Scientist: The target is the Tol-pal system-associated acyl-CoA thioesterase from Betaproteobacteria, possibly a single domain of it. Its sequence is: MARDAPAVVHRLPLRVYWEDTDAGGIVFYANYLKFFERARTEWLRALGVQQQAMRERTGAIFVVTHTSMRFRAPARLDDALQVTVAVRHTGRASLEVAQQAWRVQRPPAAWPPHADEPEPHGNAEPDRETLLVDGDVRIGCVDAASLRPCRIPADILELLP

The starting design is a 63-residue minibinder: GPAFQVVALSWPDSEDGPRRLTIYAELTLRAARRRARALLDEIPDAEEVDIYFRGERVAVVYR

Computed backbone of the complex, before any changes:
């Protein structure tokens, strides 16, 4: 029996910009690390948790200790993405999340059309969700000065699912 | 943060399957090299594991 996917707790919309791509307009794989990090950061911010403020108050920070990502399809310049956060497990000193990047809308063909291409007639393709990247991220809580594992501050732990 | 990133790119079942990126963070180069060898044992289709520090590749561990 396949394991059930955890419920998504946050979705970060973003658009692929030229800076996110290699030659040819395809997102370079390492930039998904940044997209995933932005999504986690905004999720925590929505809960009232900011890592710099946490560090200043408690000395603790979150660090990524492991990431695994599967790349199912490429993303291209101007694709509209949603980057998800779903929590698999909250421990006393760690957090395991599932994160995915979905393409939710693709822009129309290049403008203006090339000389040998037909003019687009009327409509972009219907909105569809396409799974581009499926990832798992393990996050440890550590003391910022020593980088040794430490407990997640209790008031923050109470906010996590 | 300032950790060594131990990076393996693989094709878990076949070259026709989706690519997988596996990354671990380690605090020292010695630990990073140990992780890289463990990853080569764990991921049969990976031929090498790269170790990055501050965005620069500082080592490669080959099968």
């Amino acid at each position: 029996m396949a394991r059930d996917a955890p419920a998504v707790v946050h979705r970060l919309p973003l658009r692929v910009y030229w800076e996110d791509t290699d030659a040819g307009g395809i997102v370079f794989y390492a930039n998904y690390l940044k997209f995933f990090e932005r999504a986690r950061t905004e999720w925590l911010r929505a809960l009232g948790v900011q890592q710099q403020a946490m560090r200043e108050r408690t000395g603790a920070i979150f660090v990524v200790t492991h990431t695994s990502m599967r790349f199912r399809a490429p993303a291209r310049l101007d694709d509209a993405l949603q980057v998800t956060v779903a929590v698999r497990h909250t421990g006393r000193a760690s957090l395991e999340v599932a994160q995915q990047a979905w393409r939710v809308q693709r822009p129309p063909a290049a403008w203006p059309p090339h000389a040998d291409e037909p003019e687009p007639h009327g409509n972009a393709e219907p909105d569809r969700e396409t799974l581009l990247v499926d990832g798992d991220v393990r996050i440890g809580c550590v003391d910022a000065a020593s980088l040794r594992p430490c407990r997640i501050p209790a008031d923050i732990l109470e906010l996590l699912p | 943060g300032p950790a060594f990133q131990v990076v393996a790119l693989s094709w878990p079942d076949s070259e026709d399957g989706p690519r997988r990126l596996t990354i671990y963070a380690e605090l020292t180069l010695r630990a990073a090299r140990r992780r890289a060898r463990a990853l080569l044992d764990e991921i049969p289709d990976a031929e090498e594991v790269d170790i990055y520090f501050r965005g620069e590749r500082v080592a490669v561990v080959y099968r």

Where does it sit?

Colleague: Its second strand pairs with the target strand running from Thr65 to Phe71, beside the target's helical residues Tyr29 and Leu33 and loop residue Leu147. Every structure and effect on binding here is computed rather than measured. Each design is built on, and compared with, the best so far, called the reference.

Scientist: What does p.Pro18Thr + p.Arg19Leu do? On the binder's pairing strand, Pro18 grazes target Arg70 and Phe71, and Arg19 makes a backbone hydrogen bond to Phe71.

Colleague: The pair is expected to help and becomes the reference. Thr18 rests against target Arg70, Phe71 and Arg72. Leu19 keeps the backbone bond and packs against Tyr29 and Phe71, while binder Leu9 also reaches Tyr29. Fuller packing may explain the gain, though neither edit is isolated.

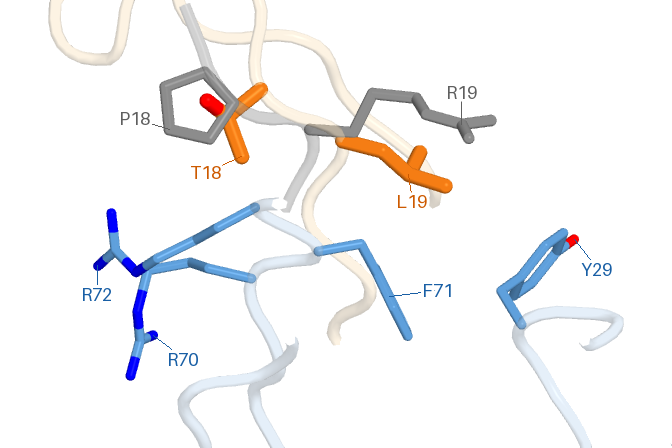
The edits p.Pro18Thr + p.Arg19Leu, with old side chains gray, new ones orange, and target Tyr29, Arg70, Phe71 and Arg72 blue. Throughout, dashed lines are the polar contacts of just the one model drawn; only those that persist from model to model count as bonds in the text.

Scientist: And p.Gln5Tyr? Gln5, on the binder's first strand, has no lasting target contact.

Colleague: It is expected to help greatly and is carried forward. Tyr5 makes no lasting contact either, but binder Phe4 now meets target Val63 and Leu147, and binder Asp13 forms a salt bridge with Arg70. Some packing by binder Leu9, Glu15 and Thr18 is lost. The effect seems indirect, perhaps a shift in how the binder sits.

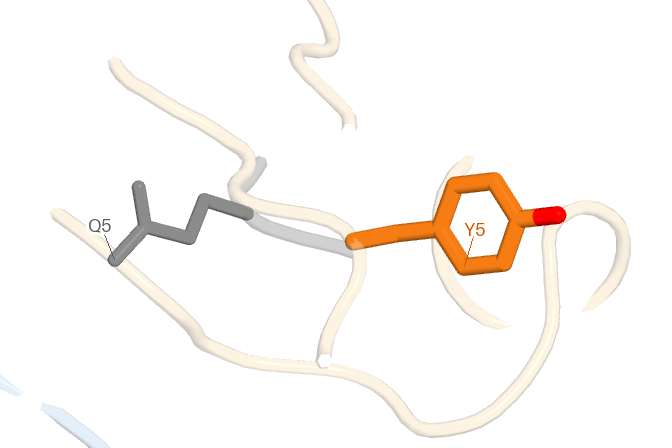
The edit p.Gln5Tyr, with the old binder laid onto the new pose.

Scientist: In p.Pro2Ile + p.Ile23Met, the original loop proline touches target Leu147, and the strand isoleucine touches Leu33 while pairing with Thr67. What happens?

Colleague: This design is expected to hurt binding, so the reference stays. Both replacements keep those contacts, which leaves the decline unexplained.

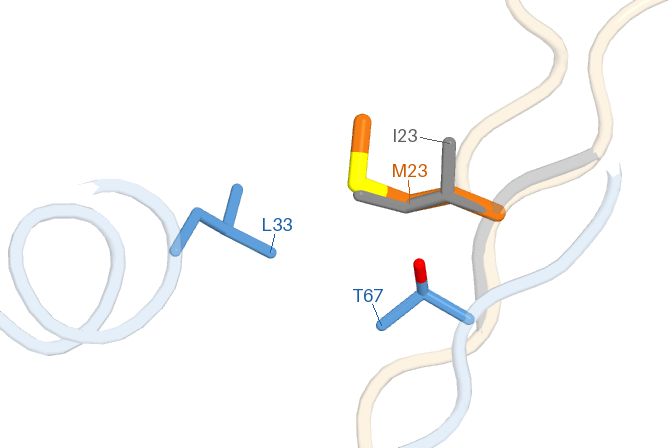
The edit p.Ile23Met beside target Leu33 and Thr67.

Scientist: How about p.Asp16Leu + p.Thr18Lys? Asp16, in a binder loop, forms a salt bridge with target Arg70, which Thr18 also touches.

Colleague: Together they are expected to hurt badly. Leu16 merely packs against Arg70, Lys18 lies against target Phe71 and Arg72, and binder Asp13 loses its bridge too. Removing an acid and adding a base plausibly suits this arginine-bearing patch poorly.

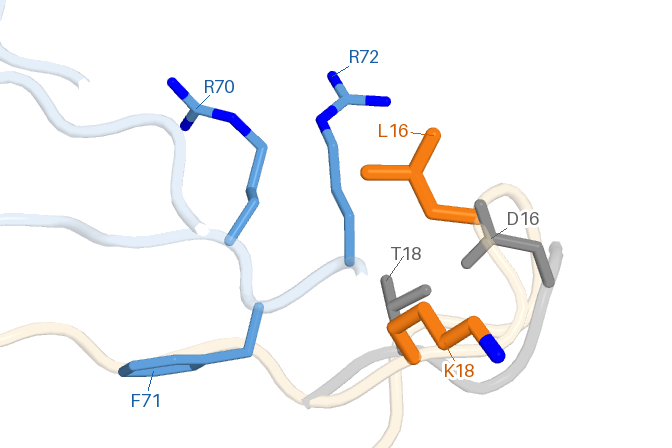
The edits p.Asp16Leu + p.Thr18Lys near target Arg70, Phe71 and Arg72.

Scientist: Take p.Arg20Ala + p.Leu21Phe. Binder Arg20 lies against target Arg70 despite their like charges. Leu21 contacts target Tyr29 and Phe71 and pairs with Met69.

Colleague: That is expected to hurt a great deal. Phe21 keeps those contacts and adds target Leu33, but Ala20 only brushes Met69 and Arg70. Lost packing may outweigh the relief from repulsion, or the rigid ring may fit less well than leucine.

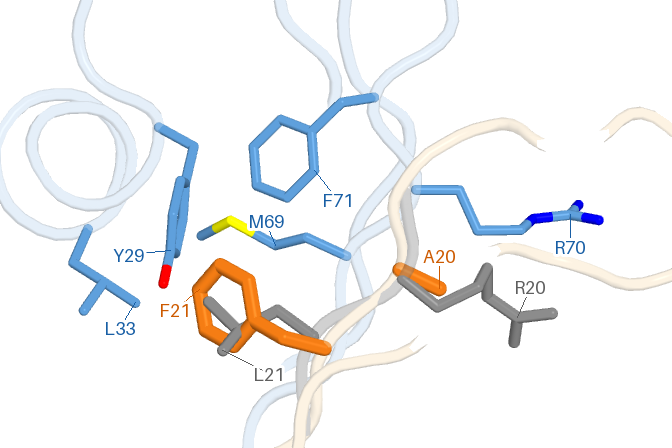
The edits p.Arg20Ala + p.Leu21Phe among target Tyr29, Leu33, Met69, Arg70 and Phe71.

Scientist: What of p.Ala25Gly + p.Leu27Trp? Binder Ala25 touches target Thr65 and bonds to its backbone, and Leu27, in the following loop, leans on target Leu147.

Colleague: They are expected to hurt severely. The binder can no longer be placed reliably, so its new contacts are unknown. Glycine might loosen the strand's end, or tryptophan might be too bulky.

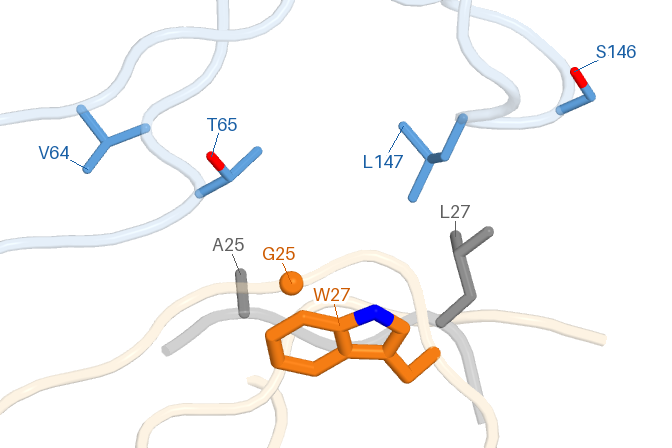
The p.Ala25Gly + p.Leu27Trp variant laid onto the earlier pose, with target Val64, Thr65, Ser146 and Leu147.

Scientist: Next is p.Leu19Arg + p.Thr22Glu. On the pairing strand, Leu19 contacts target Tyr29 and Phe71, and Thr22 hydrogen-bonds to His66.

Colleague: These edits are expected to help, giving a new reference. The restored Arg19 keeps leucine's contacts, so that packing doesn't require leucine. Glu22 bonds to both target His66 and Ser68, and binder Ser10 gains a hydrogen bond to Tyr29. Glutamate's longer reach may contribute, but the edits can't be separated.

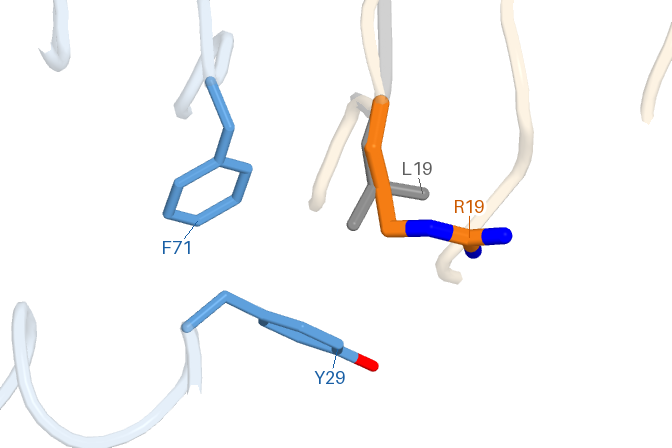
The edit p.Leu19Arg beside target Tyr29 and Phe71.

Scientist: Then p.Glu22His + p.Tyr24Phe? Glu22 has those bonds to His66 and Ser68, and its strand neighbour Tyr24 both packs against target His66 and hydrogen-bonds to it.

Colleague: The combination is expected to hurt. His22 keeps the His66 bond but only touches Ser68. Phe24, lacking a hydroxyl, packs without bonding. A thinner polar network is the likely cost.

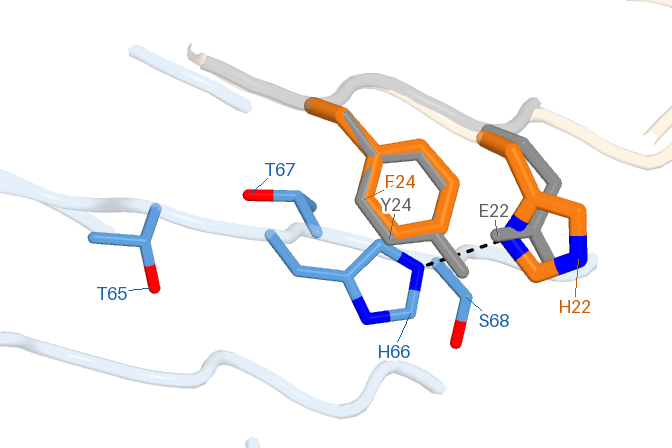
The edits p.Glu22His + p.Tyr24Phe along target Thr65, His66, Thr67 and Ser68.

Scientist: Consider p.Phe4Tyr + p.Leu21Gly. Phe4, in the binder's opening loop, covers target Val63 and Leu147, while Leu21 nestles among Tyr29, Met69 and Phe71.

Colleague: This is expected to hurt heavily. Tyr4 has no stable contact, and Gly21 retains only the backbone bond to Met69. Binder Val7 and Leu9 now touch Tyr29, but Ser10's bond and the bridges to Arg70 disappear. Lost hydrophobic packing probably matters, and glycine also tends to destabilize strands.

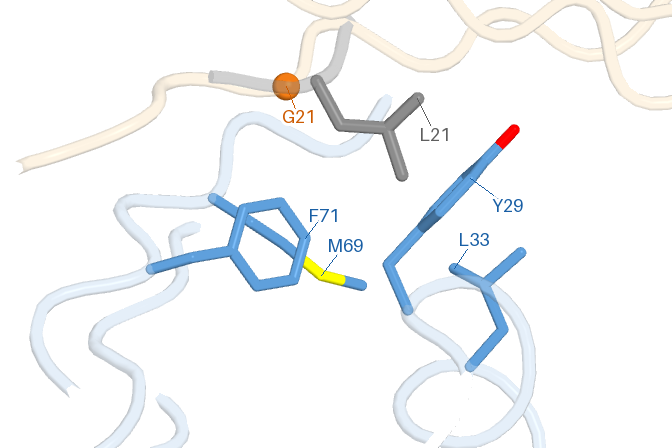
The edit p.Leu21Gly with target Tyr29, Leu33, Met69 and Phe71.

Scientist: What about p.Arg20Trp alone, replacing the positive side chain that lies against target Arg70?

Colleague: It is expected to hurt. Trp20 still packs against Arg70, without the repulsion, but binder Thr18 loses its packing there and Ser10 its bond to Tyr29. A flexible chain may accommodate the surroundings better than a broad ring.

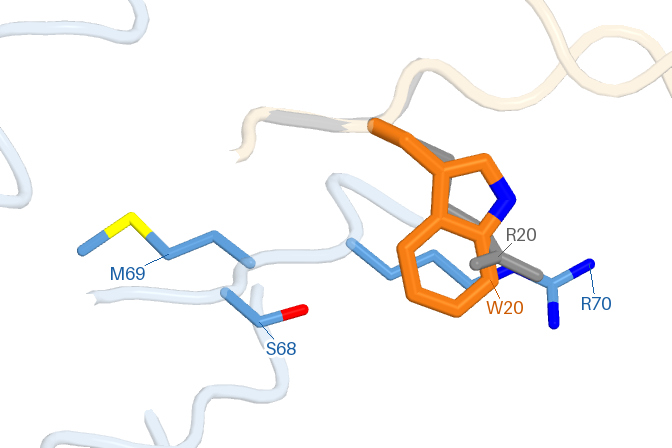
The edit p.Arg20Trp beside target Ser68, Met69 and Arg70.

Scientist: And p.Phe4Val + p.Tyr24Ser? These binder rings rest on the target, Phe4 on Val63 and Leu147, Tyr24 on His66.

Colleague: Replacing both is expected to hurt sharply. Val4 hardly reaches Leu147, Ser24 only skims Thr65 and His66, and binder Ala25 stops packing against Thr65. The new side chains appear too short to cover these surfaces.

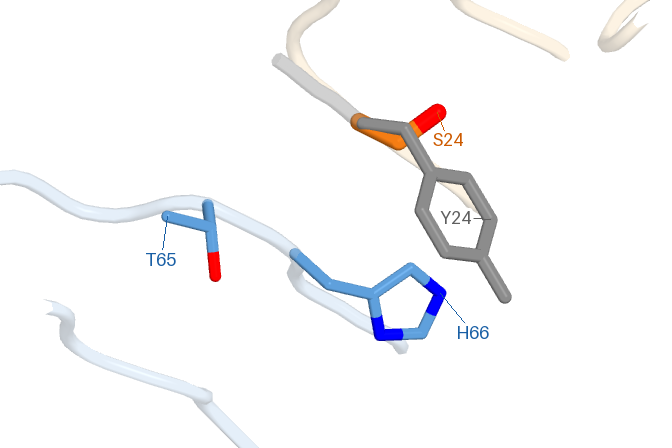
The edit p.Tyr24Ser near target Thr65 and His66.

Scientist: How does p.Asp16Gln + p.Tyr24Asn fare? Binder Asp16 bridges to target Arg70, and Tyr24 bonds to and covers His66.

Colleague: It is expected to hurt by a wide margin. Gln16 scarcely meets Arg70, and Asn24 makes only glancing contact with Thr65 and His66. Polarity alone seems a poor substitute for the acid's charge or the ring's reach, though their shares are unclear.

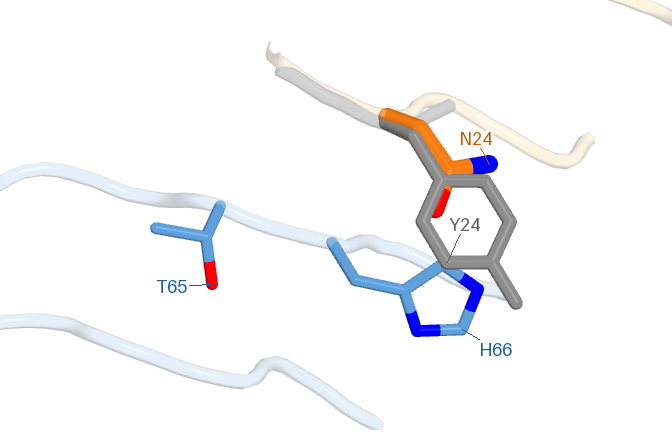
The edit p.Tyr24Asn near target Thr65 and His66.

Scientist: Now p.Ser10Met + p.Ile23Tyr. Ser10, on the binder's first strand, bonds to target Tyr29, and Ile23 sits against Leu33.

Colleague: The pair is expected to hurt greatly. Tyr23 adds contact with target Val64 and Thr67, yet Met10 has no lasting partner, and binder Phe4 leaves Val63 and Leu147. The larger ring may nudge the binder out of position, trading distant packing for local contact.

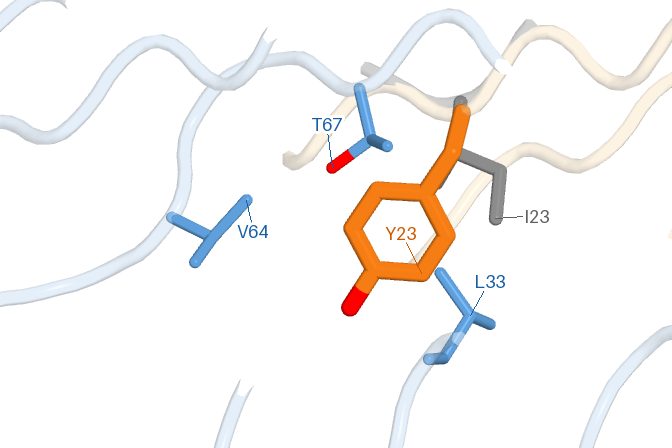
The edit p.Ile23Tyr among target Leu33, Val64 and Thr67.

Scientist: What does p.Arg20Lys do, where the binder's arginine lies alongside target Arg70?

Colleague: It is expected to make little difference, and the reference stands. Lys20 keeps both the packing and the like-charge proximity, suggesting that either long, basic side chain serves. Binder Asp13 and Thr18 lose their bonds to Arg70 at no evident cost.

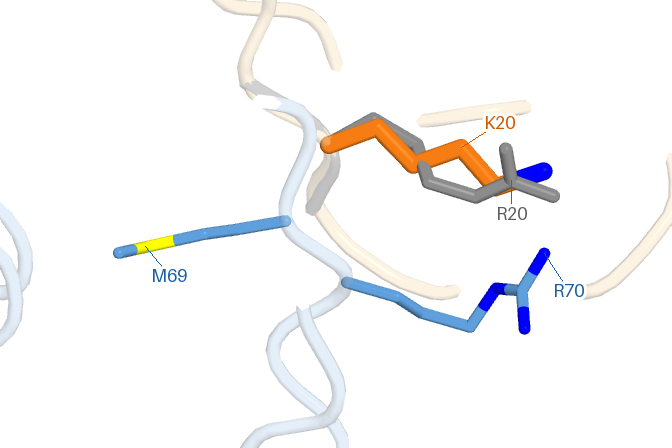
The edit p.Arg20Lys beside target Met69 and Arg70.

Scientist: And p.Arg20Glu + p.Tyr24Phe, changing that same neighbour of target Arg70 and the tyrosine bonded to His66?

Colleague: Those are expected to hurt severely. No dependable pose emerges, so contacts can't explain it. An acid facing Arg70 looks attractive on paper, but it might repel the binder's own nearby acids, and the tyrosine hydroxyl is gone as well.

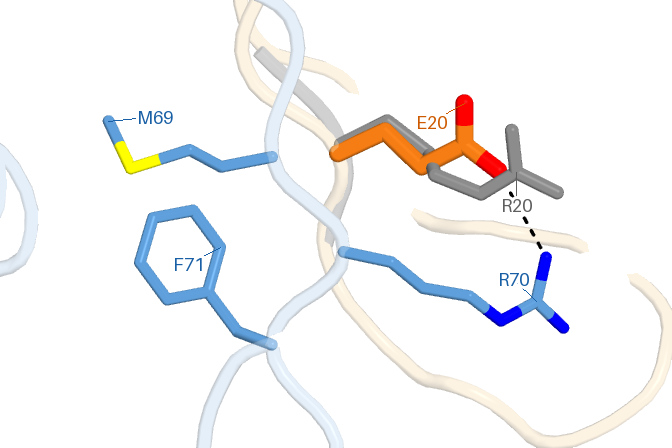
The edit p.Arg20Glu with target Met69, Arg70 and Phe71.

Scientist: What follows from p.Ser10Ile + p.Ala25Tyr? Binder Ser10 bonds to target Tyr29, and Ala25 tucks against Thr65.

Colleague: This design is expected to hurt binding a lot. Tyr25 spreads over target Val64, Thr65 and His66, but Ile10 loses Tyr29 and binder Phe4 loses its packing. That resembles p.Ser10Met + p.Ile23Tyr, so either serine's removal or the added bulk could be responsible.

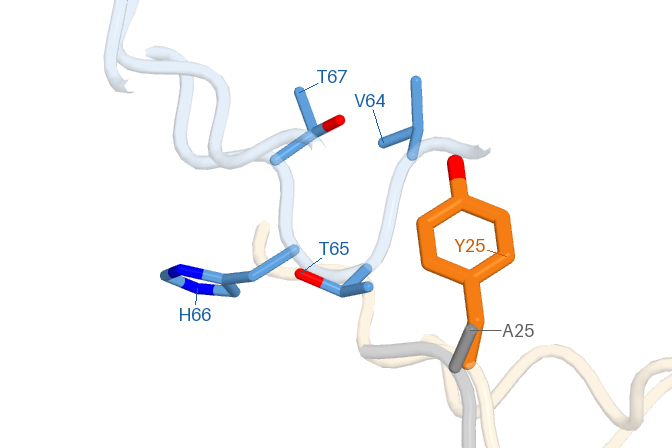
The edit p.Ala25Tyr along target Val64, Thr65, His66 and Thr67.

Scientist: How about p.Arg20Lys + p.Ile23Met, at the binder residues touching target Arg70 and Leu33?

Colleague: It is expected neither to help nor to hurt, and isn't kept. Both contacts persist, although binder Asp13, Asp16 and Thr18 lose their bonds to Arg70. Methionine seems an acceptable hydrophobic substitute, which hints that p.Pro2Ile is the costly part of the earlier pair, albeit in a different reference.

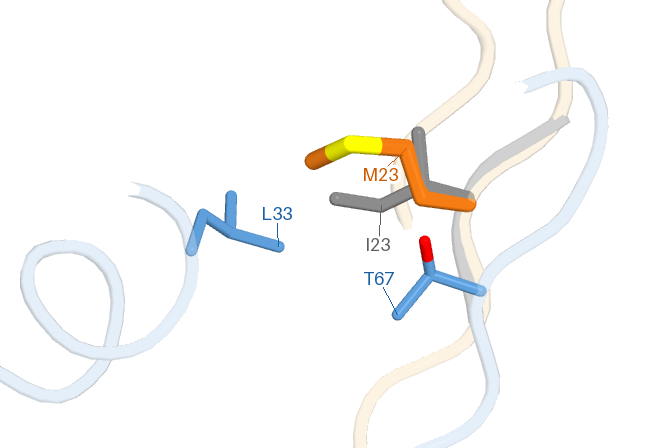
The edit p.Ile23Met with target Leu33 and Thr67.

Scientist: And p.Val6Glu + p.Ala38Glu? Neither Val6, on the binder's first strand, nor Ala38, in its helix, regularly touches the target.

Colleague: Binding is expected to stay about the same, so the reference is unchanged. Neither glutamate engages the target, which probably explains the indifference.

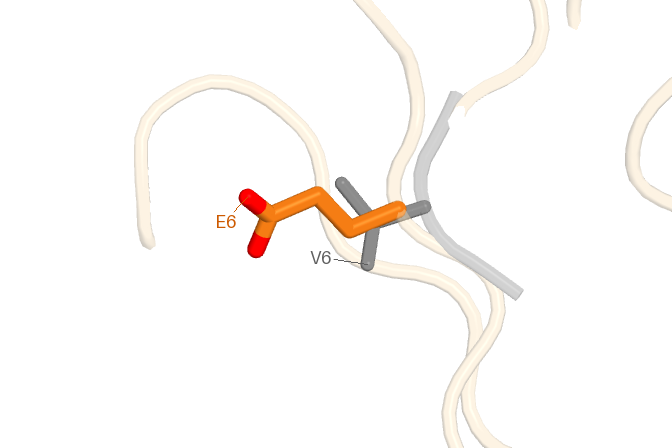
The edit p.Val6Glu, with no target residue close enough to draw.

Scientist: Which design comes out best overall?

Colleague: The one carrying p.Gln5Tyr + p.Pro18Thr + p.Thr22Glu, with Arg19 restored. It is predicted to bind far better than the start, through a confidently modelled interface. Its sequence is: GPAFYVVALSWPDSEDGTRRLEIYAELTLRAARRRARALLDEIPDAEEVDIYFRGERVAVVYR

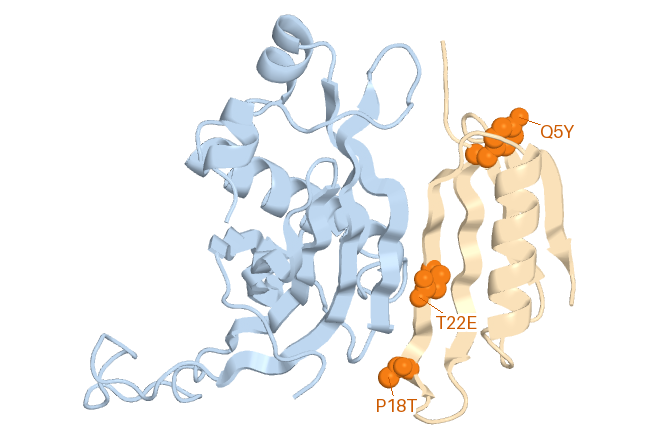
The final complex, target pale blue and binder pale orange, with the side chains of p.Gln5Tyr + p.Pro18Thr + p.Thr22Glu as orange spheres.

Scientist: So what does this target want from a binder?

Colleague: The predictions favor a strand whose positions 19, 21, 23 and 25 pair with the backbone of target Phe71, Met69, Thr67 and Thr65. For packing, they favor leucine at 21, a medium hydrophobic side chain at 23 against Leu33, and phenylalanine at 4 over Val63 and Leu147, with binder Pro2 and Leu27 also on Leu147. Tyrosine at 5 is favored despite making no steady contact itself.

For polar contacts, they favor binder Glu22 and Tyr24 across target His66 and Ser68, and binder Ser10 at Tyr29. Around target Arg70, they favor threonine at 18, a long basic residue at 20 and nearby acids, though the salt bridges themselves seem dispensable.

They disfavor glycine in the pairing strand, short replacements at 4 or 24, losing Tyr24's hydroxyl, and large rings at 20, 21, 23 or 25. Most of those warnings come from paired edits, so blame for any single position remains an inference.